The target was a phosphatidylethanolamine-binding protein from the snail Pomacea canaliculata: MVKYPGGIDVTPGMVLTPTQVKDKPDVSFNADPDSYYTLIMHGTLSFGEIQHWLVVNIPGGDVTKGEEMTAYRGSGPSEGTGLHRYIFLVYRQSGKQEFDIPLIPFNRRQARRNHKVRTLVVRYGLQELVAGNFYQAEYDDYVPIARSTLVD

The starting design was a helical minibinder of 94 residues: MKKIEKFIKKELKKLTANEILEFFFKMITLLDILENKNLKKKFNEELGDVKNPKVKKLIYKTLKLFKKYKVSLQEAANILNEVFIEVYYEKLNR

The two are predicted to dock like this:
């Protein structure tokens, strides 16, 4: 379940605006309390496979207790490019482990580019995909506001 | 279109929830690759990442049906979305 502020429950393929998804959602899924999970939010392949959110070592499905490696950034599709897909994936980890990846703060865009989900899955042995969802979004007036917070 | 949708629903009902997720998100990824042309190597890599033979065979059959009936990429995405919502949520609520 992906629930954005304002009572927005994401159903797969739902069309949302960048304004509606500007702040991180609550994410819940059926989890084994003894397992650790990785949550990935990933943008469409057509624009460089952008990583919007990465939380690792999520204990028992409580995303708020995981280690946020890439800070959440909502959708920022370019004007005139139509709808883009924004995908949430939750993988079960083989156990709690050290992730030797750089931290990406909310105000950095370039480090988010060219991230492949497959690379993370192979490198860290992510055993199985246990949950997924996605929404679609196109440009709105919030996109320039969101971009104004970037330093790079 | 309804025949393809009915086929996919029937096949997905035979799968576990995790297998349905794998099928759906891999199909969406493959369709996104196809929209952007000239990514044939990436298409083959993404398809090769599917390890479950039941899911892989269903992906092949589904792509073949979309091509046979000349289903546009947008129509394919809509079919997959509708089928996924119906079947996956039915399994989650059980």
């Amino acid at each position: 379940m992906v629930k954005y502020p304002g009572g927005i429950d994401v159903t797969p393929g739902m069309v949302l605006t960048p304004t509606q998804v500007k702040d991180k959602p609550d994410v819940s899924f059926n989890a084994d309390p003894d397992s650790y999970y990785t949550l990935i939010m990933h943008g469409t392949l057509s624009f460089g496979e952008i990583q919007h959110w990465l939380v690792v070592n999520i204990p028992g499905g409580d995303v708020t207790k995981g280690e946020e490696m890439t800070a959440y950034r909502g959708s920022g599709p370019s004007e005139g490019t139509g709808l883009h897909r924004y995908i949430f994936l939750v993988y079960r980890q083989s156990g709690k482990q050290e992730f030797d990846i750089p931290l990406i703060p909310f105000n950095r865009r370039q480090a988010r580019r060219n991230h492949k989900v497959r690379t993370l899955v192979v490198r860290y042995g992510l055993q199985e995909l246990v949950a997924g969802n996605f929404y679609q979004a196109e440009y709105d007036d919030y996109v320039p506001i969101a971009r104004s917070t970037l330093v790079d | 279109m309804k025949k393809i949708e009915k086929f996919i629903k029937k096949e997905l009902k035979k799968l576990t929830a995790n297998e349905i997720l794998e099928f759906f998100f891999k199909m969406i990824t493959l369709l996104d690759i196809l929209e952007n042309k000239n990514l044939k190597k990436k298409f083959n890599e993404e398809l090769g990442d599917v390890k479950n033979p039941k899911v892989k065979k269903l992906i092949y059959k589904t792509l073949k049906l979309f091509k046979k009936y000349k289903v546009s990429l947008q129509e394919a995405a809509n079919i997959l979305n509708e089928v996924f919502i119906e079947v996956y949520y039915e399994k989650l609520n059980r």

The site was a largely hydrophobic stretch of strands, including target I87, L89 and V130 through F134, bordered by R85, R118 and loops bearing P12, L45, S46 and E128. The binder laid helix 2 across the strands, with helix 3 beside target R118 and helix 5 against target P12. All structures and binding effects described here were computed, not measured. Each variant was compared with its parent, the best design up to that point.

Carrying E35F+E46D, the design was predicted to bind more weakly than the parent. Binder E35 had formed a salt bridge with target R85, while E46 only grazed target R118. The variant could not be placed reliably on the target. Losing the salt bridge was a plausible cause, though the two mutations were not separated.

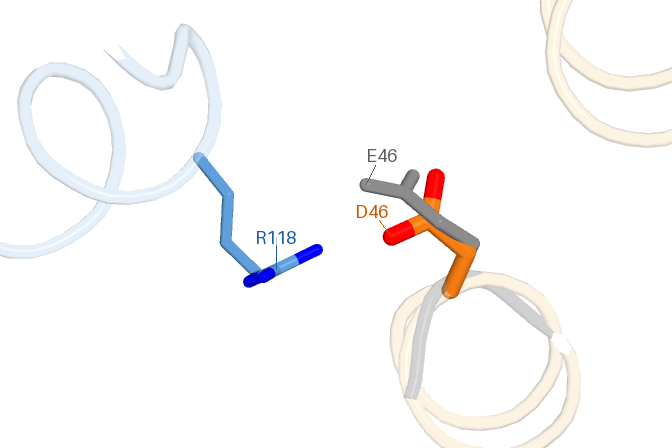
E46D near target R118, overlaid on the parent's pose, with the old side chain gray, the new one orange and target residues blue. Dashes in these pictures mark polar contacts in a single prediction; some don't hold up in repeat predictions, and the text doesn't count them.

N18Q+N36H appeared favorable to modelled binding. At binder position 18, a hydrogen bond to target E128 gave way to packing against the same residue, and H36 rested on target S46 as the asparagine had. These modest changes did not clearly explain the gain. Both mutations were carried forward.

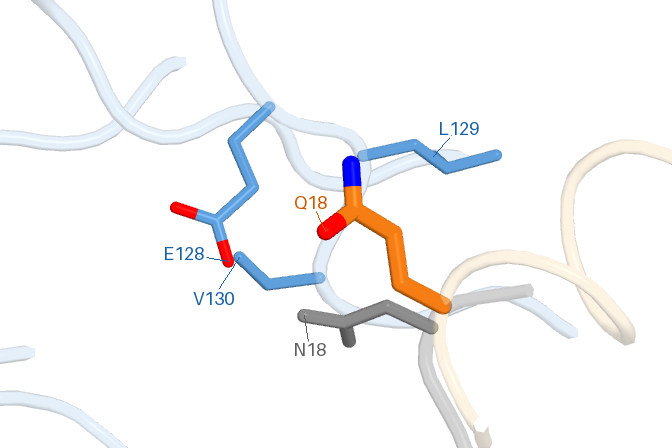
N18Q beside target E128, L129 and V130.

The computed outcome of K37E+N81L was a large loss. In the new parent, binder K37 hydrogen-bonded to the backbone of target S46, and N81 lay against target F134. The variant had no dependable bound arrangement. Glutamate cannot replace lysine as a hydrogen bond donor, which may have mattered, but the leucine could also have contributed.

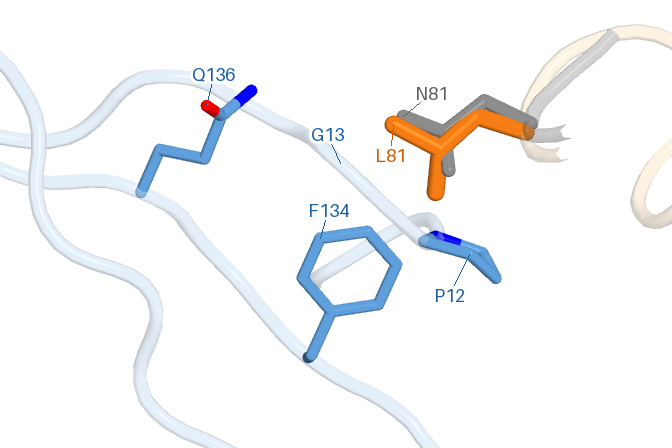
N81L on the parent's pose, with target P12, G13, F134 and Q136.

With E22I+N81F, the design was expected to be a weaker binder than the parent. Binder E22 had only brushed target L129, so disturbing the contact between N81 and target F134 was the more obvious suspect. Without a trustworthy model of the complex, that remained a guess.

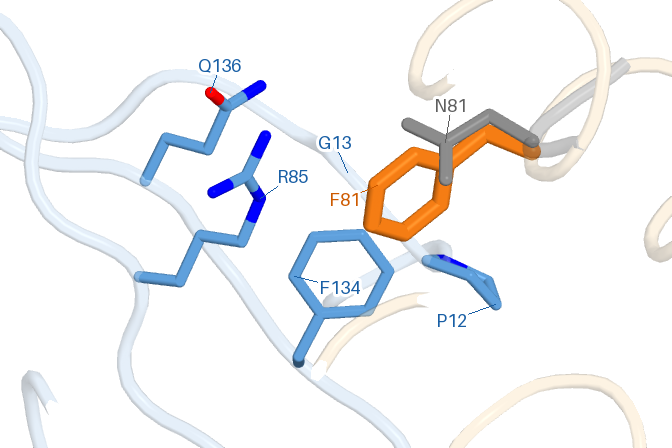
N81F on the parent's pose, near target P12, R85 and F134.

I33K, on its own, looked strongly unfavorable to predicted binding. Binder I33 had nestled against target L45, one aliphatic side chain on another, and with lysine the binder found no convincing placement. The likely trouble was a charge brought against a leucine that could offer it no compensation for lost water.

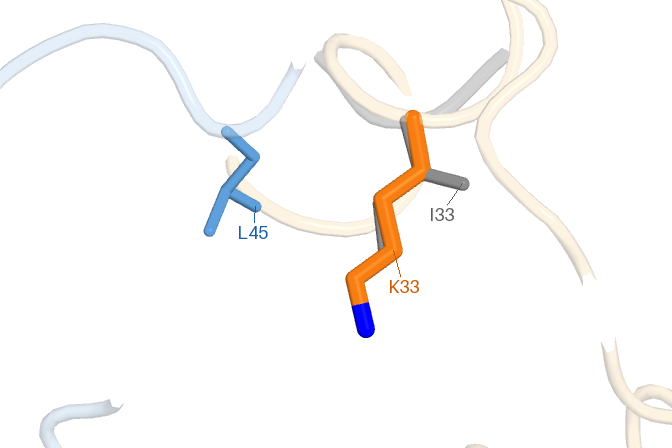
I33K beside target L45, overlaid on the parent's pose.

For I33F+Y89V, the modelled result was a steep drop in binding, with the docking left uncertain. Binder Y89 had made only glancing contact with target P12, whereas I33 sat against target L45. Phenylalanine kept position 33 hydrophobic but may have had the wrong shape, although its effect could not be separated from that of Y89V.

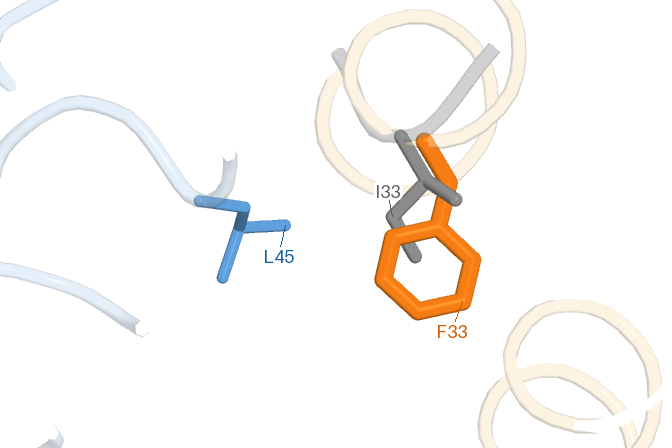
I33F on the parent's pose, next to target L45.

Carrying Y89I alone, the design was predicted to bind less well than the parent. The tyrosine's faint touch on target P12 disappeared, and isoleucine made no consistent contact in its place. So small a contact hardly explained the loss.

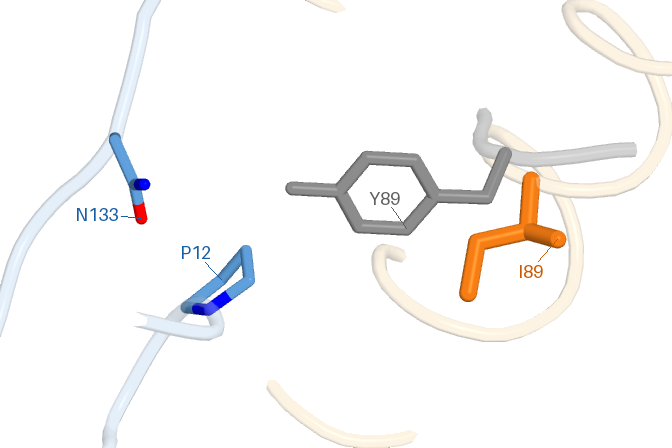
Y89I with target P12 and N133.

Q18K+F24H seemed highly unfavorable to computed binding, and no reliable complex emerged. Binder Q18 had leaned on target E128, and F24 on target F134. A lysine near a glutamate might look attractive, but it did not rescue this pair. One possible cost was replacing phenylalanine with a smaller, more polar ring at an aromatic contact.

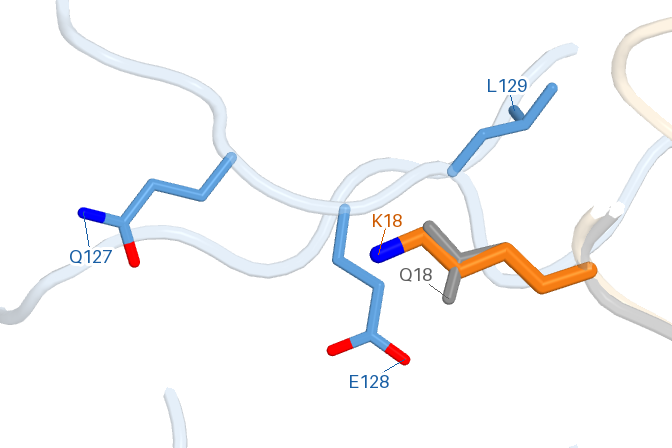
Q18K on the parent's pose, beside target Q127, E128 and L129.

The predicted outcome of A77T was essentially no change. Binder A77 had scarcely reached target R85, and the threonine formed a hydrogen bond to it. Such a bond may gain little when both partners could otherwise bond to water. The parent kept its alanine.

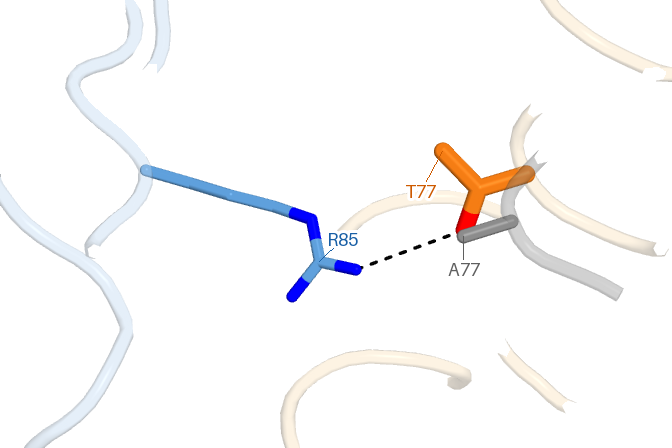
A77T next to target R85.

With Q18H+F84E, the design was modelled as a much weaker binder than the parent, with no settled position on the target. Binder Q18 had contacted target E128, and F84 had covered target P12. Aromatic rings pack well against proline, so exchanging one for a carboxylate plausibly hurt, though Q18H may have shared the blame.

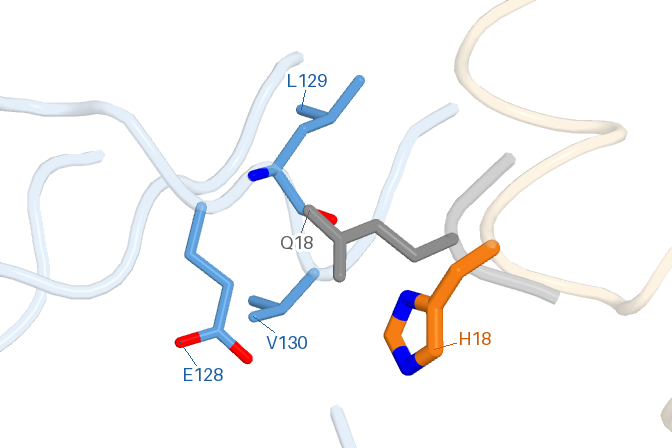
Q18H with target E128, L129 and V130.

F25S+I33M appeared very damaging to predicted binding. Binder F25 had sat in the middle of the site, against target I87, L89, G132, N133 and F134, while I33 met target L45. The variant's contacts could not be established. Serine would probably leave the central patch uncovered, and methionine may have added a cost of its own.

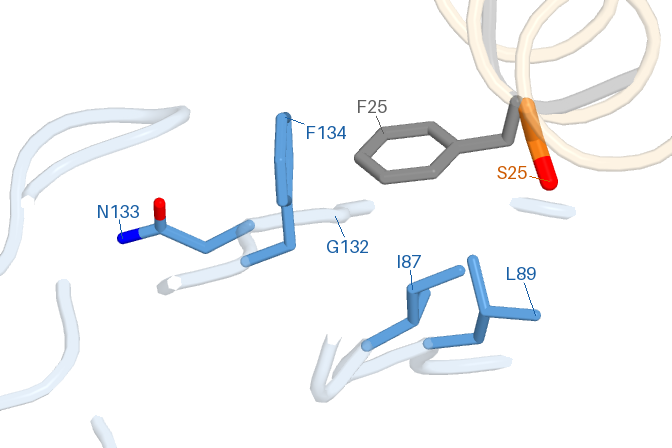
F25S on the parent's pose, among target I87, L89, G132, N133 and F134.

The computed effect of E35Q+E45D was a large loss, leaving no credible bound structure. Both binder glutamates had formed salt bridges, E35 with target R85 and E45 with target K116. Glutamine removes the charge and aspartate shortens the reach, so two seemingly conservative mutations may have weakened both links.

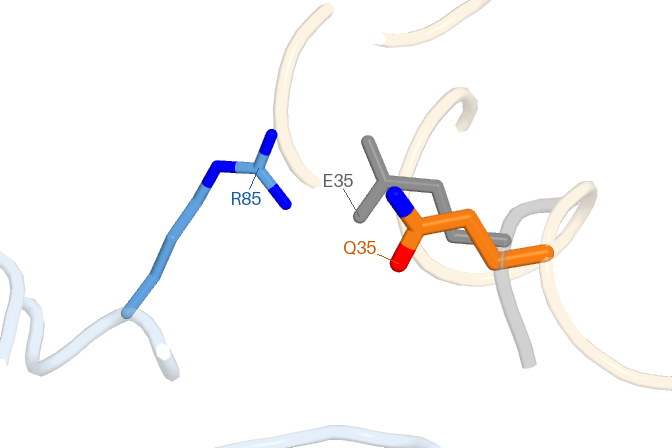
E35Q facing target R85, overlaid on the parent's pose.

Carrying N81R, the design was predicted to bind more strongly than the parent. Binder N81 had touched target F134, whereas arginine lay against target P12 and G13. Its long side chain probably let it follow that loop while keeping a polar tip in water, something the earlier leucine and phenylalanine could not offer. N81R joined the parent.

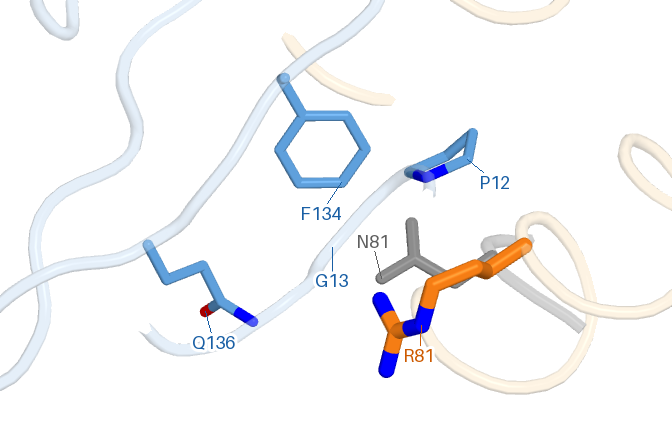
N81R with target P12, G13, F134 and Q136.

F25K looked severely unfavorable to modelled binding. Binder F25 had still covered the patch around target I87, L89 and F134, and with lysine there the binder could no longer be docked with confidence. This single mutation isolated the position's importance, probably because a flexible, charged side chain is a poor substitute for a ring on a hydrophobic surface.

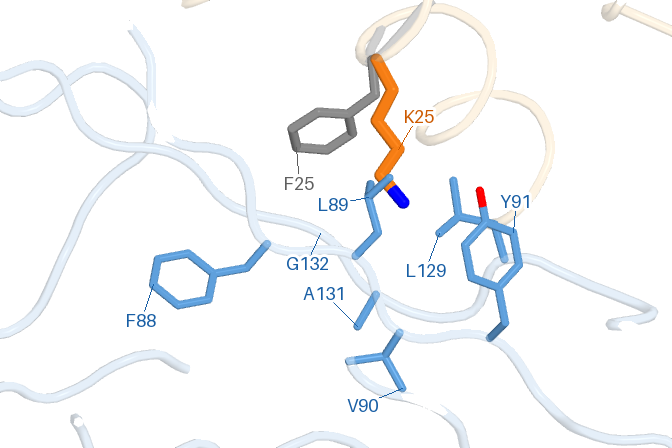
F25K on the parent's pose, near target L89, Y91, L129 and G132.

For E22Y+R81K, the predicted outcome was a loss. Binder Y22 skimmed target L129 just as the glutamate had, while K81 kept the contact with target P12 but not G13. Two like-charge pairings also disappeared, binder E46 with target E49 and binder K51 with target R118, without producing a net gain. Arginine may have covered the loop better than lysine, though E22Y clouded the comparison.

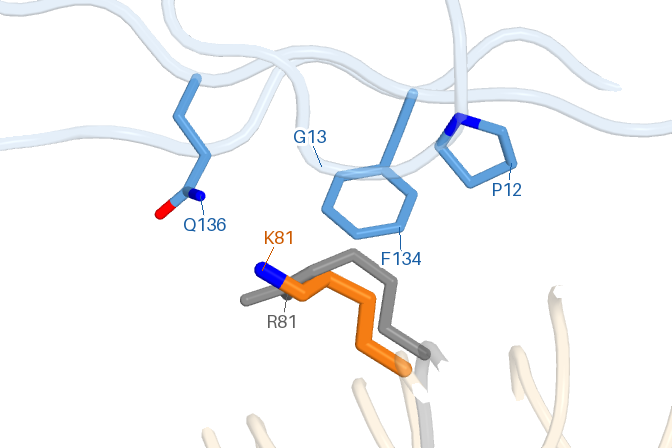
R81K beside target P12, G13, F134 and Q136.

With I28V+D49Y, the design was expected to be a stronger binder than the parent. Binder I28 had only grazed target R85, I87 and F134, but the smaller valine packed properly against F134. Y49 gave up the aspartate's salt bridge to target R118 while still lying against it, as aromatic rings often do with arginine. Elsewhere, binder F24 reached target P12, and D32 gained a backbone hydrogen bond to target S46. Binder E45 lost its salt bridge to target K116, and E46 no longer sat close to the like-charged target E49. The spread of changes suggested a small resettling of the interface, attributable to neither mutation alone. Both were kept.

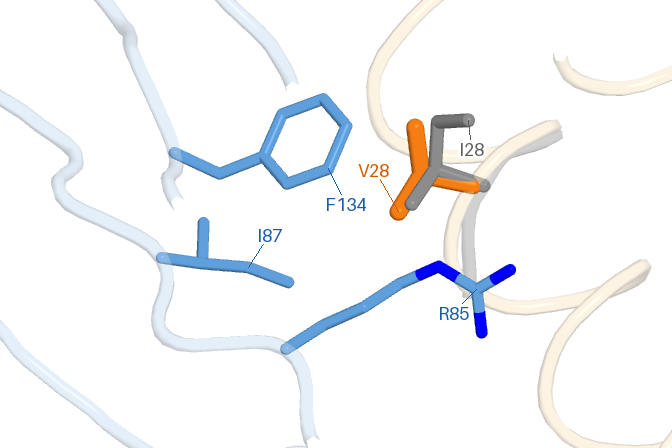
I28V with target R85, I87 and F134.

F25M+F84Y seemed strongly unfavorable to computed binding. Binder Y84 stayed on target P12. M25 kept target L89 and G132 and picked up L129, but lost I87, N133 and F134. Binder Q18 also left target E128, and D32 traded a hydrogen bond with target S46 for one to the backbone of L45. The contacts pointed toward methionine covering the strands less well than a ring, though a cost from F84Y was not excluded.

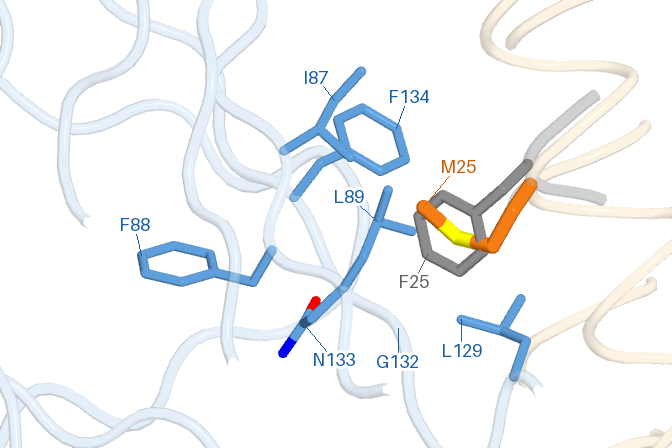
F25M among target I87, L89, L129, G132, N133 and F134.

The best design overall carried N18Q+I28V+N36H+D49Y+N81R. It had a confidently modelled interface and was predicted to bind far better than the starting design.

Its sequence was: MKKIEKFIKKELKKLTAQEILEFFFKMVTLLDILEHKNLKKKFNEELGYVKNPKVKKLIYKTLKLFKKYKVSLQEAANILREVFIEVYYEKLNR

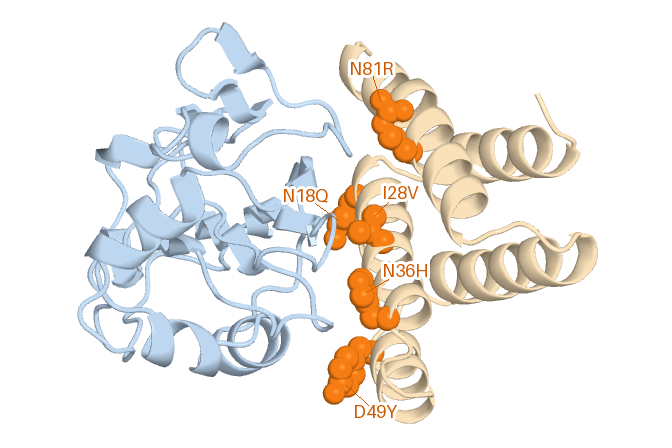
The whole final complex, with the target pale blue, the binder pale orange and the side chains that differ from the start as orange spheres.

Against this target, the predictions favored a hydrophobic face on helix 2, centered on binder F25 over the strands and supported by L21, F24 and V28. They also favored isoleucine at 33 against target L45. Around target P12, the preferred set was arginine at 81 with hydrophobic F84 and I85. Polar residues completed the rim: binder D32 and E35 paired with target R85, Q18 lay against target E128, and H36 met target S46 and F47. Tyrosine at 49 rested on target R118, although, like Q18, V28 and H36, it was only tested as half of a pair.

The clearest things to avoid, by these predictions, were lysine at 25 or 33 and, less severely, isoleucine in place of Y89. Every variant that replaced F24, F25, I33, E35 or F84 fared worse, though most of that evidence came from paired mutations. An extra hydrogen bond to target R85 brought no evident benefit. The computed gains came from leaving the central phenylalanine in place and adjusting the fit around it.